# An antibody Fv against DNA-binding protein HU-beta

Our target is DNA-binding protein HU-beta from unclassified Ackermannviridae: MNRTDLIAAVAKETGNTQAVVEAVIKASEGKIAEALIAGENVQLVGFGTFKSTPKEATTARNPKTGEEVAVAATNRVTFSVSDALKERLKK

Our starting Fv, numbered sequentially along each chain: VH: EVKLVESGGGLGQPGGSLRLSCATSGFTFSKYDMNWARQPPGKALEWLGFILAKVFGGTTEYSASVKGRFTISRDNSQGILYLQMNTLRAEDSATYYCARLEGNEDGYWGQGTSVTVSS VL: DVLMTQTPLSLPVSLGDQASISCRFSQSLLDSEEIQDLEWYLQKSGQSPKLLIYKVSNLASGVPDRFSGSGSGTDFTLKISRVEAEDLGVYYCFQLHTIPLTFGGGTKLEIK

Folding the sequences together gives this model.
Amino acid sequence: MNRTDLIAAVAKETGNTQAVVEAVIKASEGKIAEALIAGENVQLVGFGTFKSTPKEATTARNPKTGEEVAVAATNRVTFSVSDALKERLKK
Amino acid sequence: EVKLVESGGGLGQPGGSLRLSCATSGFTFSKYDMNWARQPPGKALEWLGFILAKVFGGTTEYSASVKGRFTISRDNSQGILYLQMNTLRAEDSATYYCARLEGNEDGYWGQGTSVTVSS
Amino acid sequence: DVLMTQTPLSLPVSLGDQASISCRFSQSLLDSEEIQDLEWYLQKSGQSPKLLIYKVSNLASGVPDRFSGSGSGTDFTLKISRVEAEDLGVYYCFQLHTIPLTFGGGTKLEIK
């Protein structure tokens, strides 16, 4: 299922036009991204949680060459599935 | 009866501003997405943008021709849709329509308000 | 942006003729989904647009059944089985499938 398929499915279920659904999904993604960039989590009860964890700048060693390389500071993002969704997946 | 009535049209100057209003009645305004469109004299209709229903927090989208110059807003308590037109250009001369476009059997348009931007 | 090409630009007819108007989307702007949010409007001289057809083929309220819409993929057609004087004006296709929403260039239906 790609983005276009998701938009079509939601539009059909809700009775909205695809353009309206596209606008809502785009806005939702933008707000989620803004929160994660700010280091905030996004919890969607019954679905899952996007977690943003700051990672400081550091160095790592190339295991093949032994050379140290710089690793820039970043935010690590992970998604944790809710217990409710995990239970539904067992069927 | 659904009614849409545009106002605020008239003469504008290049680089100036105008604010159009669309007074609505006959429906629960806050529940509906609202649109602006325009038609230059003798030319095709052009969609300008929409603002989504109250539940979607005032999400807006615009055509490239007006993005950054025009702003759509709504007053859900009074049932009024607005179009703020900044940095006017001669090509903005047109009849401006507000519309409630559902993608279903309903499509409601106002009668339009004329905007002329003198050169 | 979705590019829509509406043809013809002008359609002279005699009363009672069948009329056919075409609207085509750019294939390069559309991917896997069929367009369903396509409308047809009639705008008579000095009036606001009025909805004729929604979702490709459904008649809007109060629209006579001599109007019909059809099409799939990127090609859509409005047909009028027997043109009447009240059908004269400019016809527009309009898509609500993707942002920005767009109108076709219009087709003027006129006598002769």
């Amino acid at each position: 299922m790609n983005r276009t398929d998701l938009i079509a499915a939601v539009a059909k279920e809700t009775g909205n036009t695809q353009a309206v659904v596209e606008a809502v999904i785009k806005a939702s993604e933008g707000k989620i991204a803004e929160a994660l960039i700010a280091g905030e989590n996004v919890q969607l009860v019954g679905f899952g949680t996007f977690k943003s964890t700051p990672k400081e700048a550091t160095t790592a060693r190339n295991p093949k060459t032994g050379e140290e390389v710089a690793v820039a500071a970043t935010n690590r993002v992970t998604f944790s599935v809710s217990d409710a969704l995990k239970e539904r997946l067992k069927k | 009866e659904v009614k849409l009535v545009e106002s605020g049209g008239g003469l504008g100057q290049p680089g100036g501003s105008l604010r159009l209003s669309c007074a609505t009645s006959g429906f629960t305004f806050s529940k509906y997405d609202m649109n602006w469109a325009r038609q230059p004299p003798g030319k095709a209709l052009e969609w300008l943008g929409f603002i989504l229903a109250k539940v979607f927090g005032g999400t807006t989208e615009y055509s490239a021709s007006v993005k950054g110059r025009f702003t759509i807003s709504r007053d859900n308590s009074q049932g009024i849709l607005y179009l703020q037109m900044n940095t006017l250009r001669a090509e903005d001369s047109a009849t401006y329509y507000c519309a409630r476009l559902e993608g279903n059997e309903d499509g409601y348009w106002g009668q339009g308000t004329s905007v002329t931007v003198s050169s | 942006d979705v590019l829509m090409t509406q043809t013809p630009l002008s359609l002279p007819v005699s009363l009672g003729d069948q009329a056919s108007i075409s609207c085509r989307f750019s294939q390069s702007l559309l991917d896997s989904e069929e367009i369903q949010d396509l409308e047809w409007y009639l705008q008579k001289s000095g009036q606001s647009p009025k909805l004729l057809i929604y979702k490709v083929s459904n008649l809007a309220s109060g629209v006579p059944d001599r109007f019909s819409g059809s099409g799939s993929g990127t090609d859509f057609t409005l047909k009028i089985s027997r043109v009447e004087a009240e059908d004269l004006g400019v016809y527009y296709c309009f898509q609500l499938h993707t942002i920005p929403l767009t109108f076709g260039g219009g087709t003027k239906l006129e006598i002769k």

Every structure and outcome here comes from a computer prediction, and nothing has been measured in the lab.

## The light and heavy loops

We begin with light L29S and Q36F, a pair that is expected to enhance affinity. Neither original residue holds a steady contact, and nor does the new serine. Light F36, however, lies against target A8, A11, K12 and Q18, and its backbone hydrogen-bonds to Q18. Nearby, light E34 gains a salt bridge to target K12. A ring covering small helix residues is a plausible source of the gain, though the mutations are not tested separately. This mutant becomes the parent sequence.

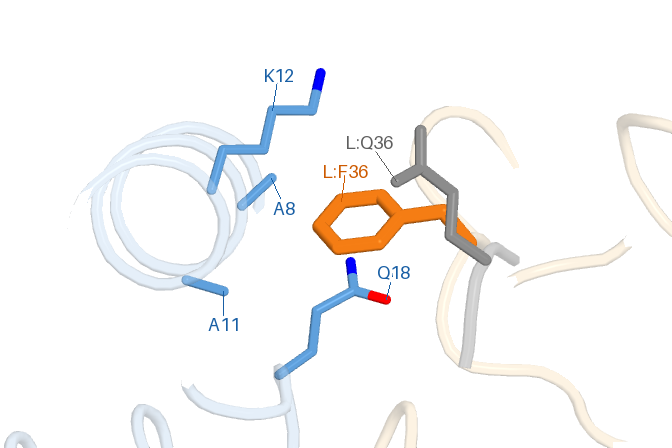
Light Q36F with target A8, A11, K12 and Q18; old side chains are gray, new ones orange and target residues blue. Here and below, any dashes link polar atoms that lie close in one sampled model; a bond that most other predictions lack is treated as absent in the text.

Now take heavy D33W, F56W and G103P. The calculation disfavors this mutant. Heavy W33 rests on target V20, which the aspartate only grazes, W56 keeps the contact with target V24, and P103 settles against target N16 and T17. So added contact does not guarantee improvement. The bulkier rings or a stiffer CDR-H3 may carry a cost, but the contacts don't reveal it.

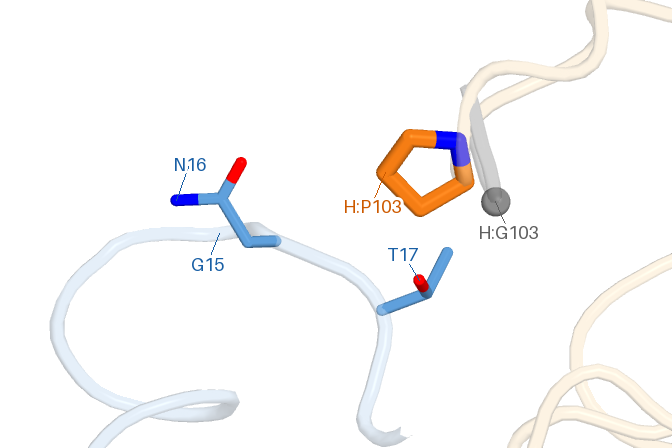
Heavy G103P beside target G15, N16 and T17.

Heavy F50E with light D31G ranks far lower, and the complex can no longer be placed reliably. In the parent sequence, heavy F50 leans on target A23, while light D31 only brushes target T4. Putting a charge against a nonpolar helix face could be costly, and glycine may also loosen CDR-L1.

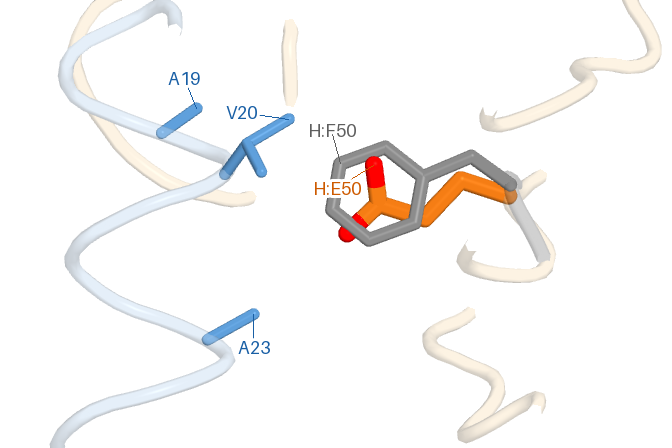
Heavy F50E, laid onto the parent's pose, with target A19, V20 and A23.

Next come heavy T59I, light I35Y and light L96F, which together are expected to reduce affinity sharply. Again there is no trustworthy pose. The first two positions are peripheral in the parent sequence, but light L96 sits against target T17 and shares a backbone hydrogen bond with target A19. A larger ring might crowd that close approach, although any of the three could be responsible.

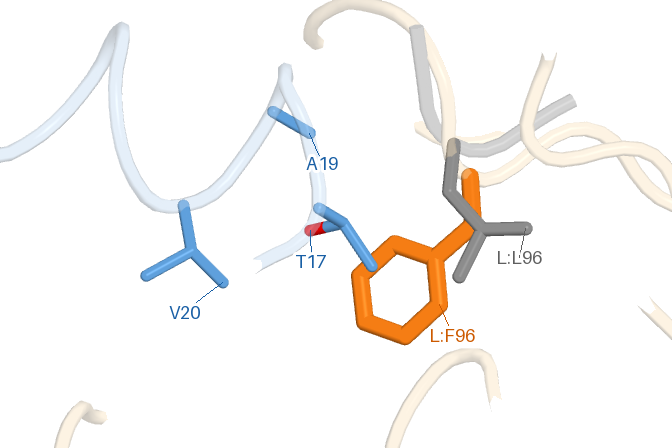
Light L96F near target T17, A19 and V20.

With heavy D33P, heavy F50L and light I35V, the ranking hardly moves. Heavy L50 loses the ring's contact with target A23, P33 picks up target V20, and heavy L52 shifts from V20 to A23 and V24. Light V35 stays at the edge of target Q18. This nonpolar patch seems able to redistribute its contacts, but we have no gain to carry forward.

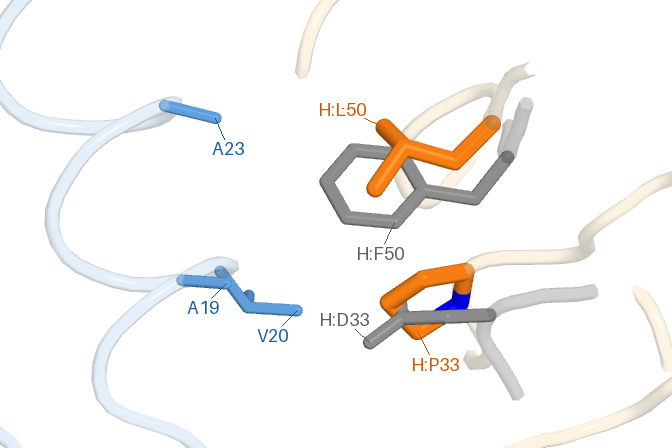
Heavy F50L and D33P with target A19, V20 and A23.

## CDR-L3 and the start of a target helix

The calculation strongly disfavors light F36N with light I99P, and gives no dependable pose. Consider what is removed. Asparagine cannot cover the patch around target A8 and A11 as the ring does. Light I99 contacts target A19, E22 and A23 and hydrogen-bonds to E22 through its backbone, whereas proline has no amide hydrogen to donate. Either loss could matter.

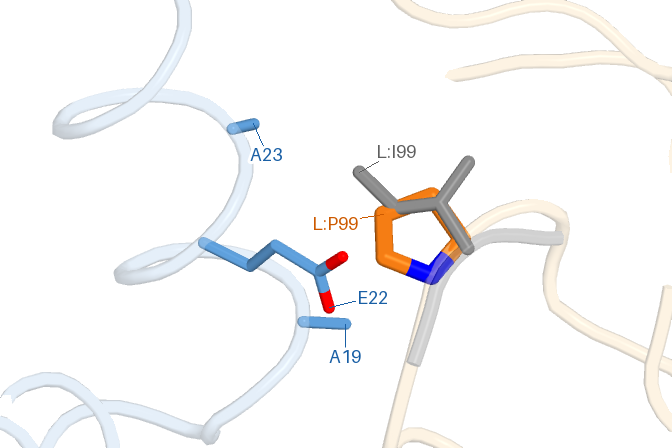
Light I99P beside target A19, E22 and A23.

Light H97Y, on its own, ranks higher. The histidine touches and hydrogen-bonds to target Q18. Tyrosine gives up that bond but keeps the contact, preserves the backbone bond to target A19, and reaches target T4. That longer reach may outweigh the lost bond. We carry light Y97 into the parent sequence.

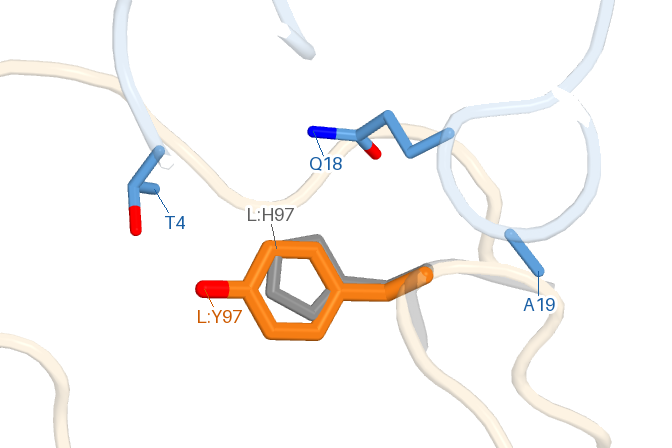
Light H97Y with target T4, Q18 and A19.

For light I99N, predicted affinity is essentially unchanged. Isoleucine offers nonpolar contact with target E22 and A23. Asparagine instead hydrogen-bonds to E22 and to the backbone of target A19, while keeping its own backbone bond to E22. Elsewhere, heavy F50 gains target V20 and light Y97 loses target T4. It looks like an even trade, and the parent sequence keeps its isoleucine.

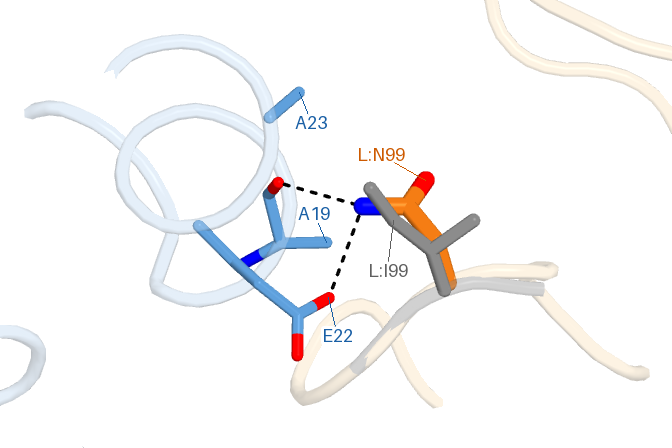
Light I99N with target A19, E22 and A23.

Heavy G103N plus light T98K is expected to reduce affinity. You might think lysine would suit the acidic target E22, but it barely reaches it, and the threonine's hydrogen bond to E22 disappears. Light Y97 also loses its backbone bond to target A19, and heavy N103 finds no steady partner. A well-placed hydroxyl may be worth more here than an opposite charge, though the heavy mutation could contribute.

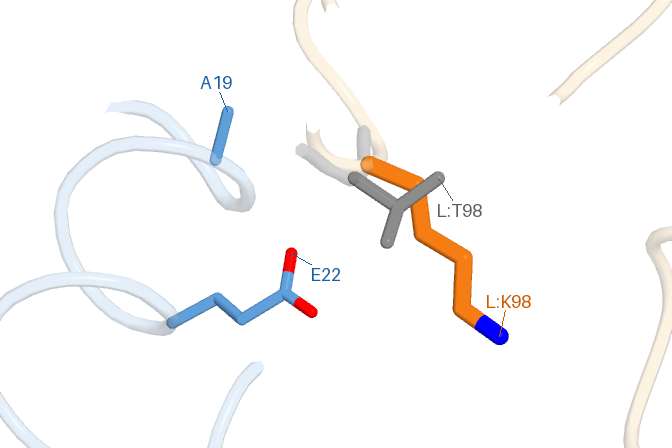
Light T98K near target A19 and E22.

## The rim and center of the interface

Heavy D33G leaves the ranking about where it is. The aspartate only skims target V20, and glycine makes no lasting contact, so this side chain appears to contribute little.

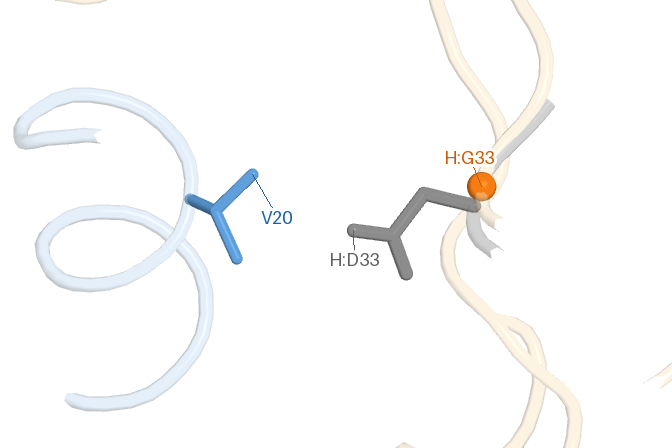
Heavy D33G near target V20.

Two conservative mutations, light L96I and Y97F, rank lower together. Light I96 retains both the contact with target T17 and the backbone bond to target A19. Light F97 still meets target Q18, but loses target T4 and its own backbone bond to A19. The visible losses point toward the missing hydroxyl, although a branched isoleucine next door could also shift the loop.

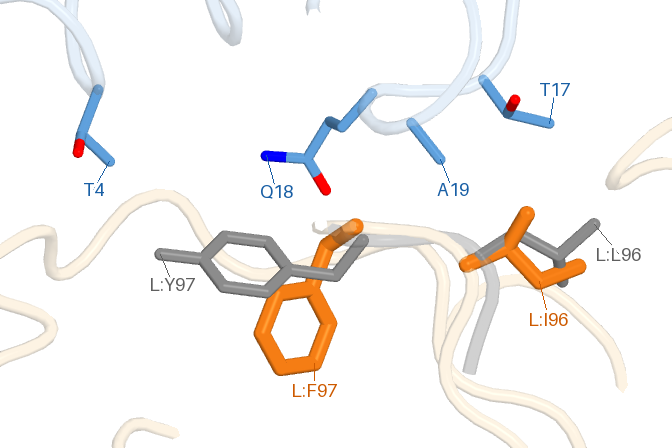
Light Y97F and L96I with target T4, T17, Q18 and A19.

When heavy G103N is paired with light I99K, the mutant ranks far lower. Lysine keeps the contact and backbone bond with target E22, but forms no salt bridge and loses target A23. Light Y97 lets go of target T4, and light L101 of target A19. Heavy N103 again has no steady partner. Because G103N appears in both lysine mutants, we cannot separate its cost from theirs.

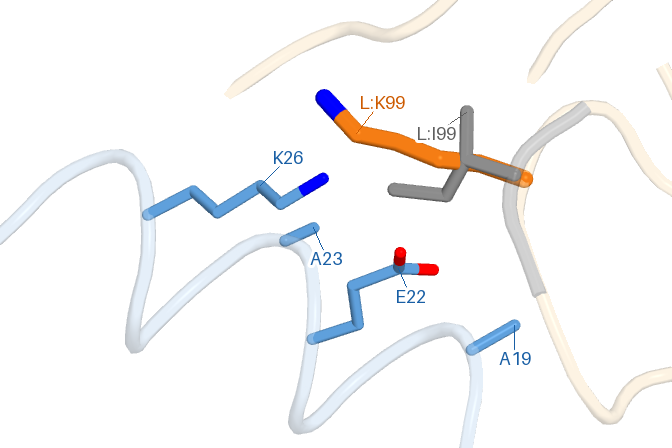
Light I99K with target A19, E22, A23 and K26.

Heavy L52D, light E34W and light Y97P are strongly disfavored by the calculation, with no reliable pose to inspect. Aspartate replaces a leucine that lies against target V20, tryptophan adds bulk near target Q18, and proline removes the ring that spans target T4 and Q18. Proline could also disrupt the backbone bond to target A19. Each is a plausible liability.

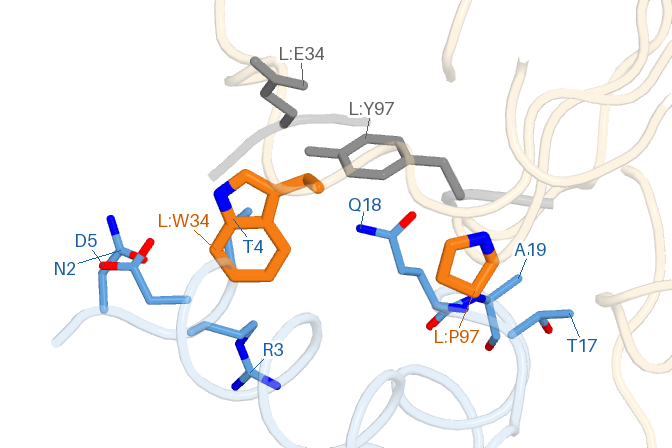
Light E34W and Y97P, laid onto the parent's pose, with target N2, R3, T4, D5, T17, Q18 and A19.

## CDR-L1 and its neighbors across the interface

Light I35V alone is neutral in the calculation. Both side chains make only glancing contact with target Q18. Light D31 and Y97 lose target T4 without evident penalty, which cautions us against crediting the tyrosine's advantage to that contact alone.

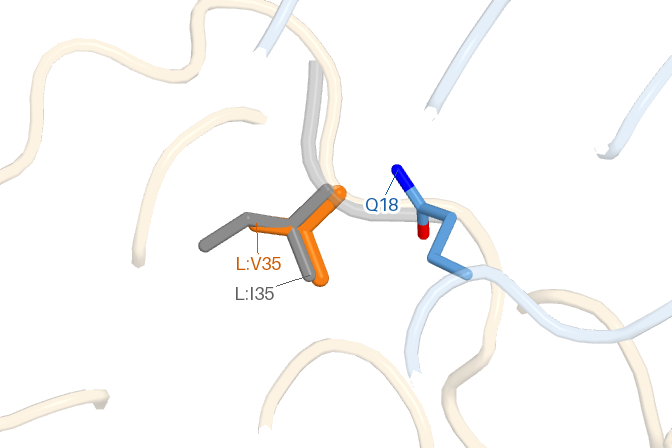
Light I35V beside target Q18.

What about light S32P? It ranks about level with the parent sequence. A faint contact with target D5 disappears, light D31 leaves target T4, and heavy E61 gains a salt bridge to target K26. This outer part of the loop seems to accept proline without benefiting from it.

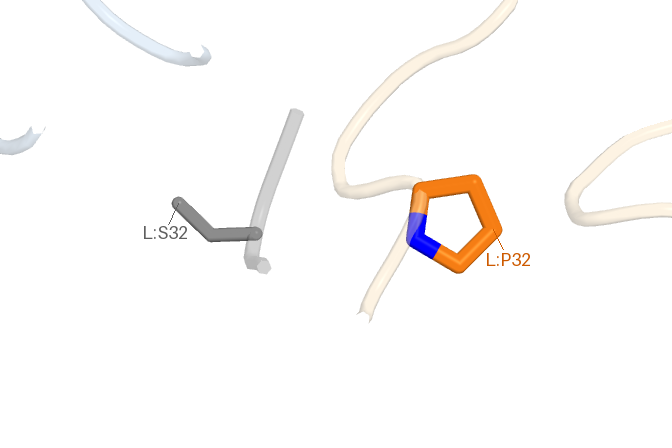
Light S32P, with the parent binder laid onto the new pose and no target residue close enough to draw.

Combining light E34Y, D37T and I99M is expected to reduce affinity substantially. Light Y34 adds a contact with target A8 and a backbone bond to target Q18. Light T37 still hydrogen-bonds to Q18, but loses the aspartate's bond to that residue's backbone. Light M99 trades side-chain contact with target E22 and A23 for A19, which light L101 releases. Since Q18 opens a helix, where backbone amides lack partners, an aspartate may be especially useful there. The three mutations remain entangled, however.

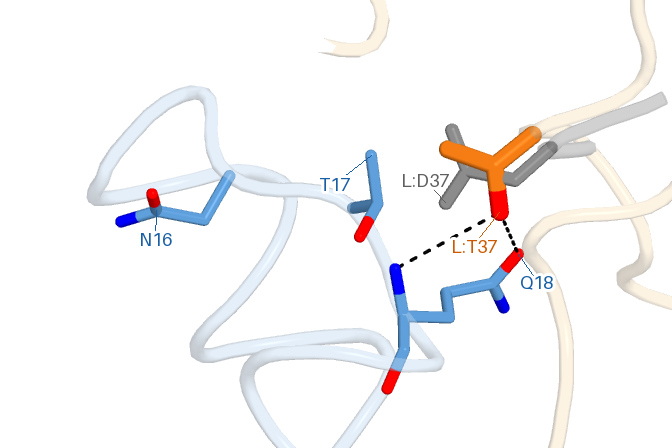
Light D37T with target N16, T17 and Q18.

Heavy D33N, heavy T59V and light I99N are favored by the calculation. Heavy N33 stays marginal to target V20. Heavy V59 now rests against target A27, which threonine only grazes, and a methyl in place of a hydroxyl suits that nonpolar neighbor. Light N99 again hydrogen-bonds to target E22 and the A19 backbone. Because I99N alone is neutral, the gain probably involves the heavy mutations, by themselves or together with it. All three join the parent sequence.

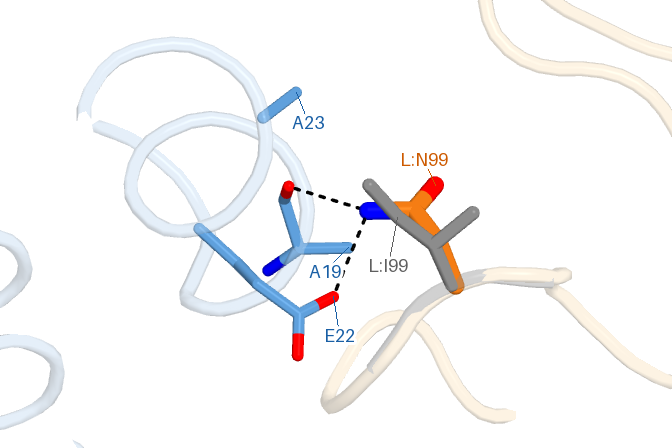
Light I99N, in the triple mutant, with target A19, E22 and A23.

## What the target wants

That gives us the best design overall, carrying heavy D33N and T59V and light L29S, Q36F, H97Y and I99N. It ranks far higher than the start, with a moderately confident predicted interface.

Its sequence is: VH: EVKLVESGGGLGQPGGSLRLSCATSGFTFSKYNMNWARQPPGKALEWLGFILAKVFGGVTEYSASVKGRFTISRDNSQGILYLQMNTLRAEDSATYYCARLEGNEDGYWGQGTSVTVSS VL: DVLMTQTPLSLPVSLGDQASISCRFSQSSLDSEEIFDLEWYLQKSGQSPKLLIYKVSNLASGVPDRFSGSGSGTDFTLKISRVEAEDLGVYYCFQLYTNPLTFGGGTKLEIK

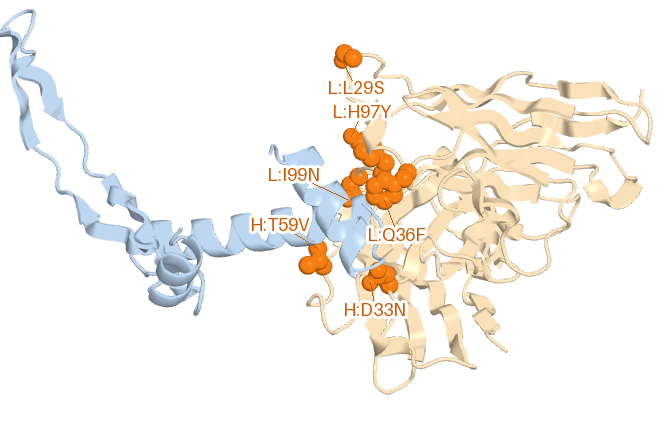
The whole final complex, with the target pale blue, the binder pale orange and side chains that differ from the start as orange spheres.

The predictions favor a binder that grips the start of the target helix at Q18 and A19. Light D37 bonds to Q18, and the backbones of light L96 and Y97 bond to A19. Aromatic rings flank this site: light F36 over target A8, A11 and K12, and light Y97, preferred to histidine, against target T4 and Q18. Target E22 is served by short, neutral hydrogen-bonding groups, light T98 and N99, though isoleucine does about as well at 99 in a direct comparison.

Farther along that helix, target V20, A23, V24 and A27 call for nonpolar partners, supplied by heavy F50, L52, F56 and V59. Heavy 33 and light 32 and 35 tolerate some change.

The predictions argue against charges at heavy 50 and 52, prolines at light 97 and 99, lysines at light 98 and 99, and replacing light F36, D37 or L96 or heavy G103. All of these warnings come from combined mutations, so treat each as provisional.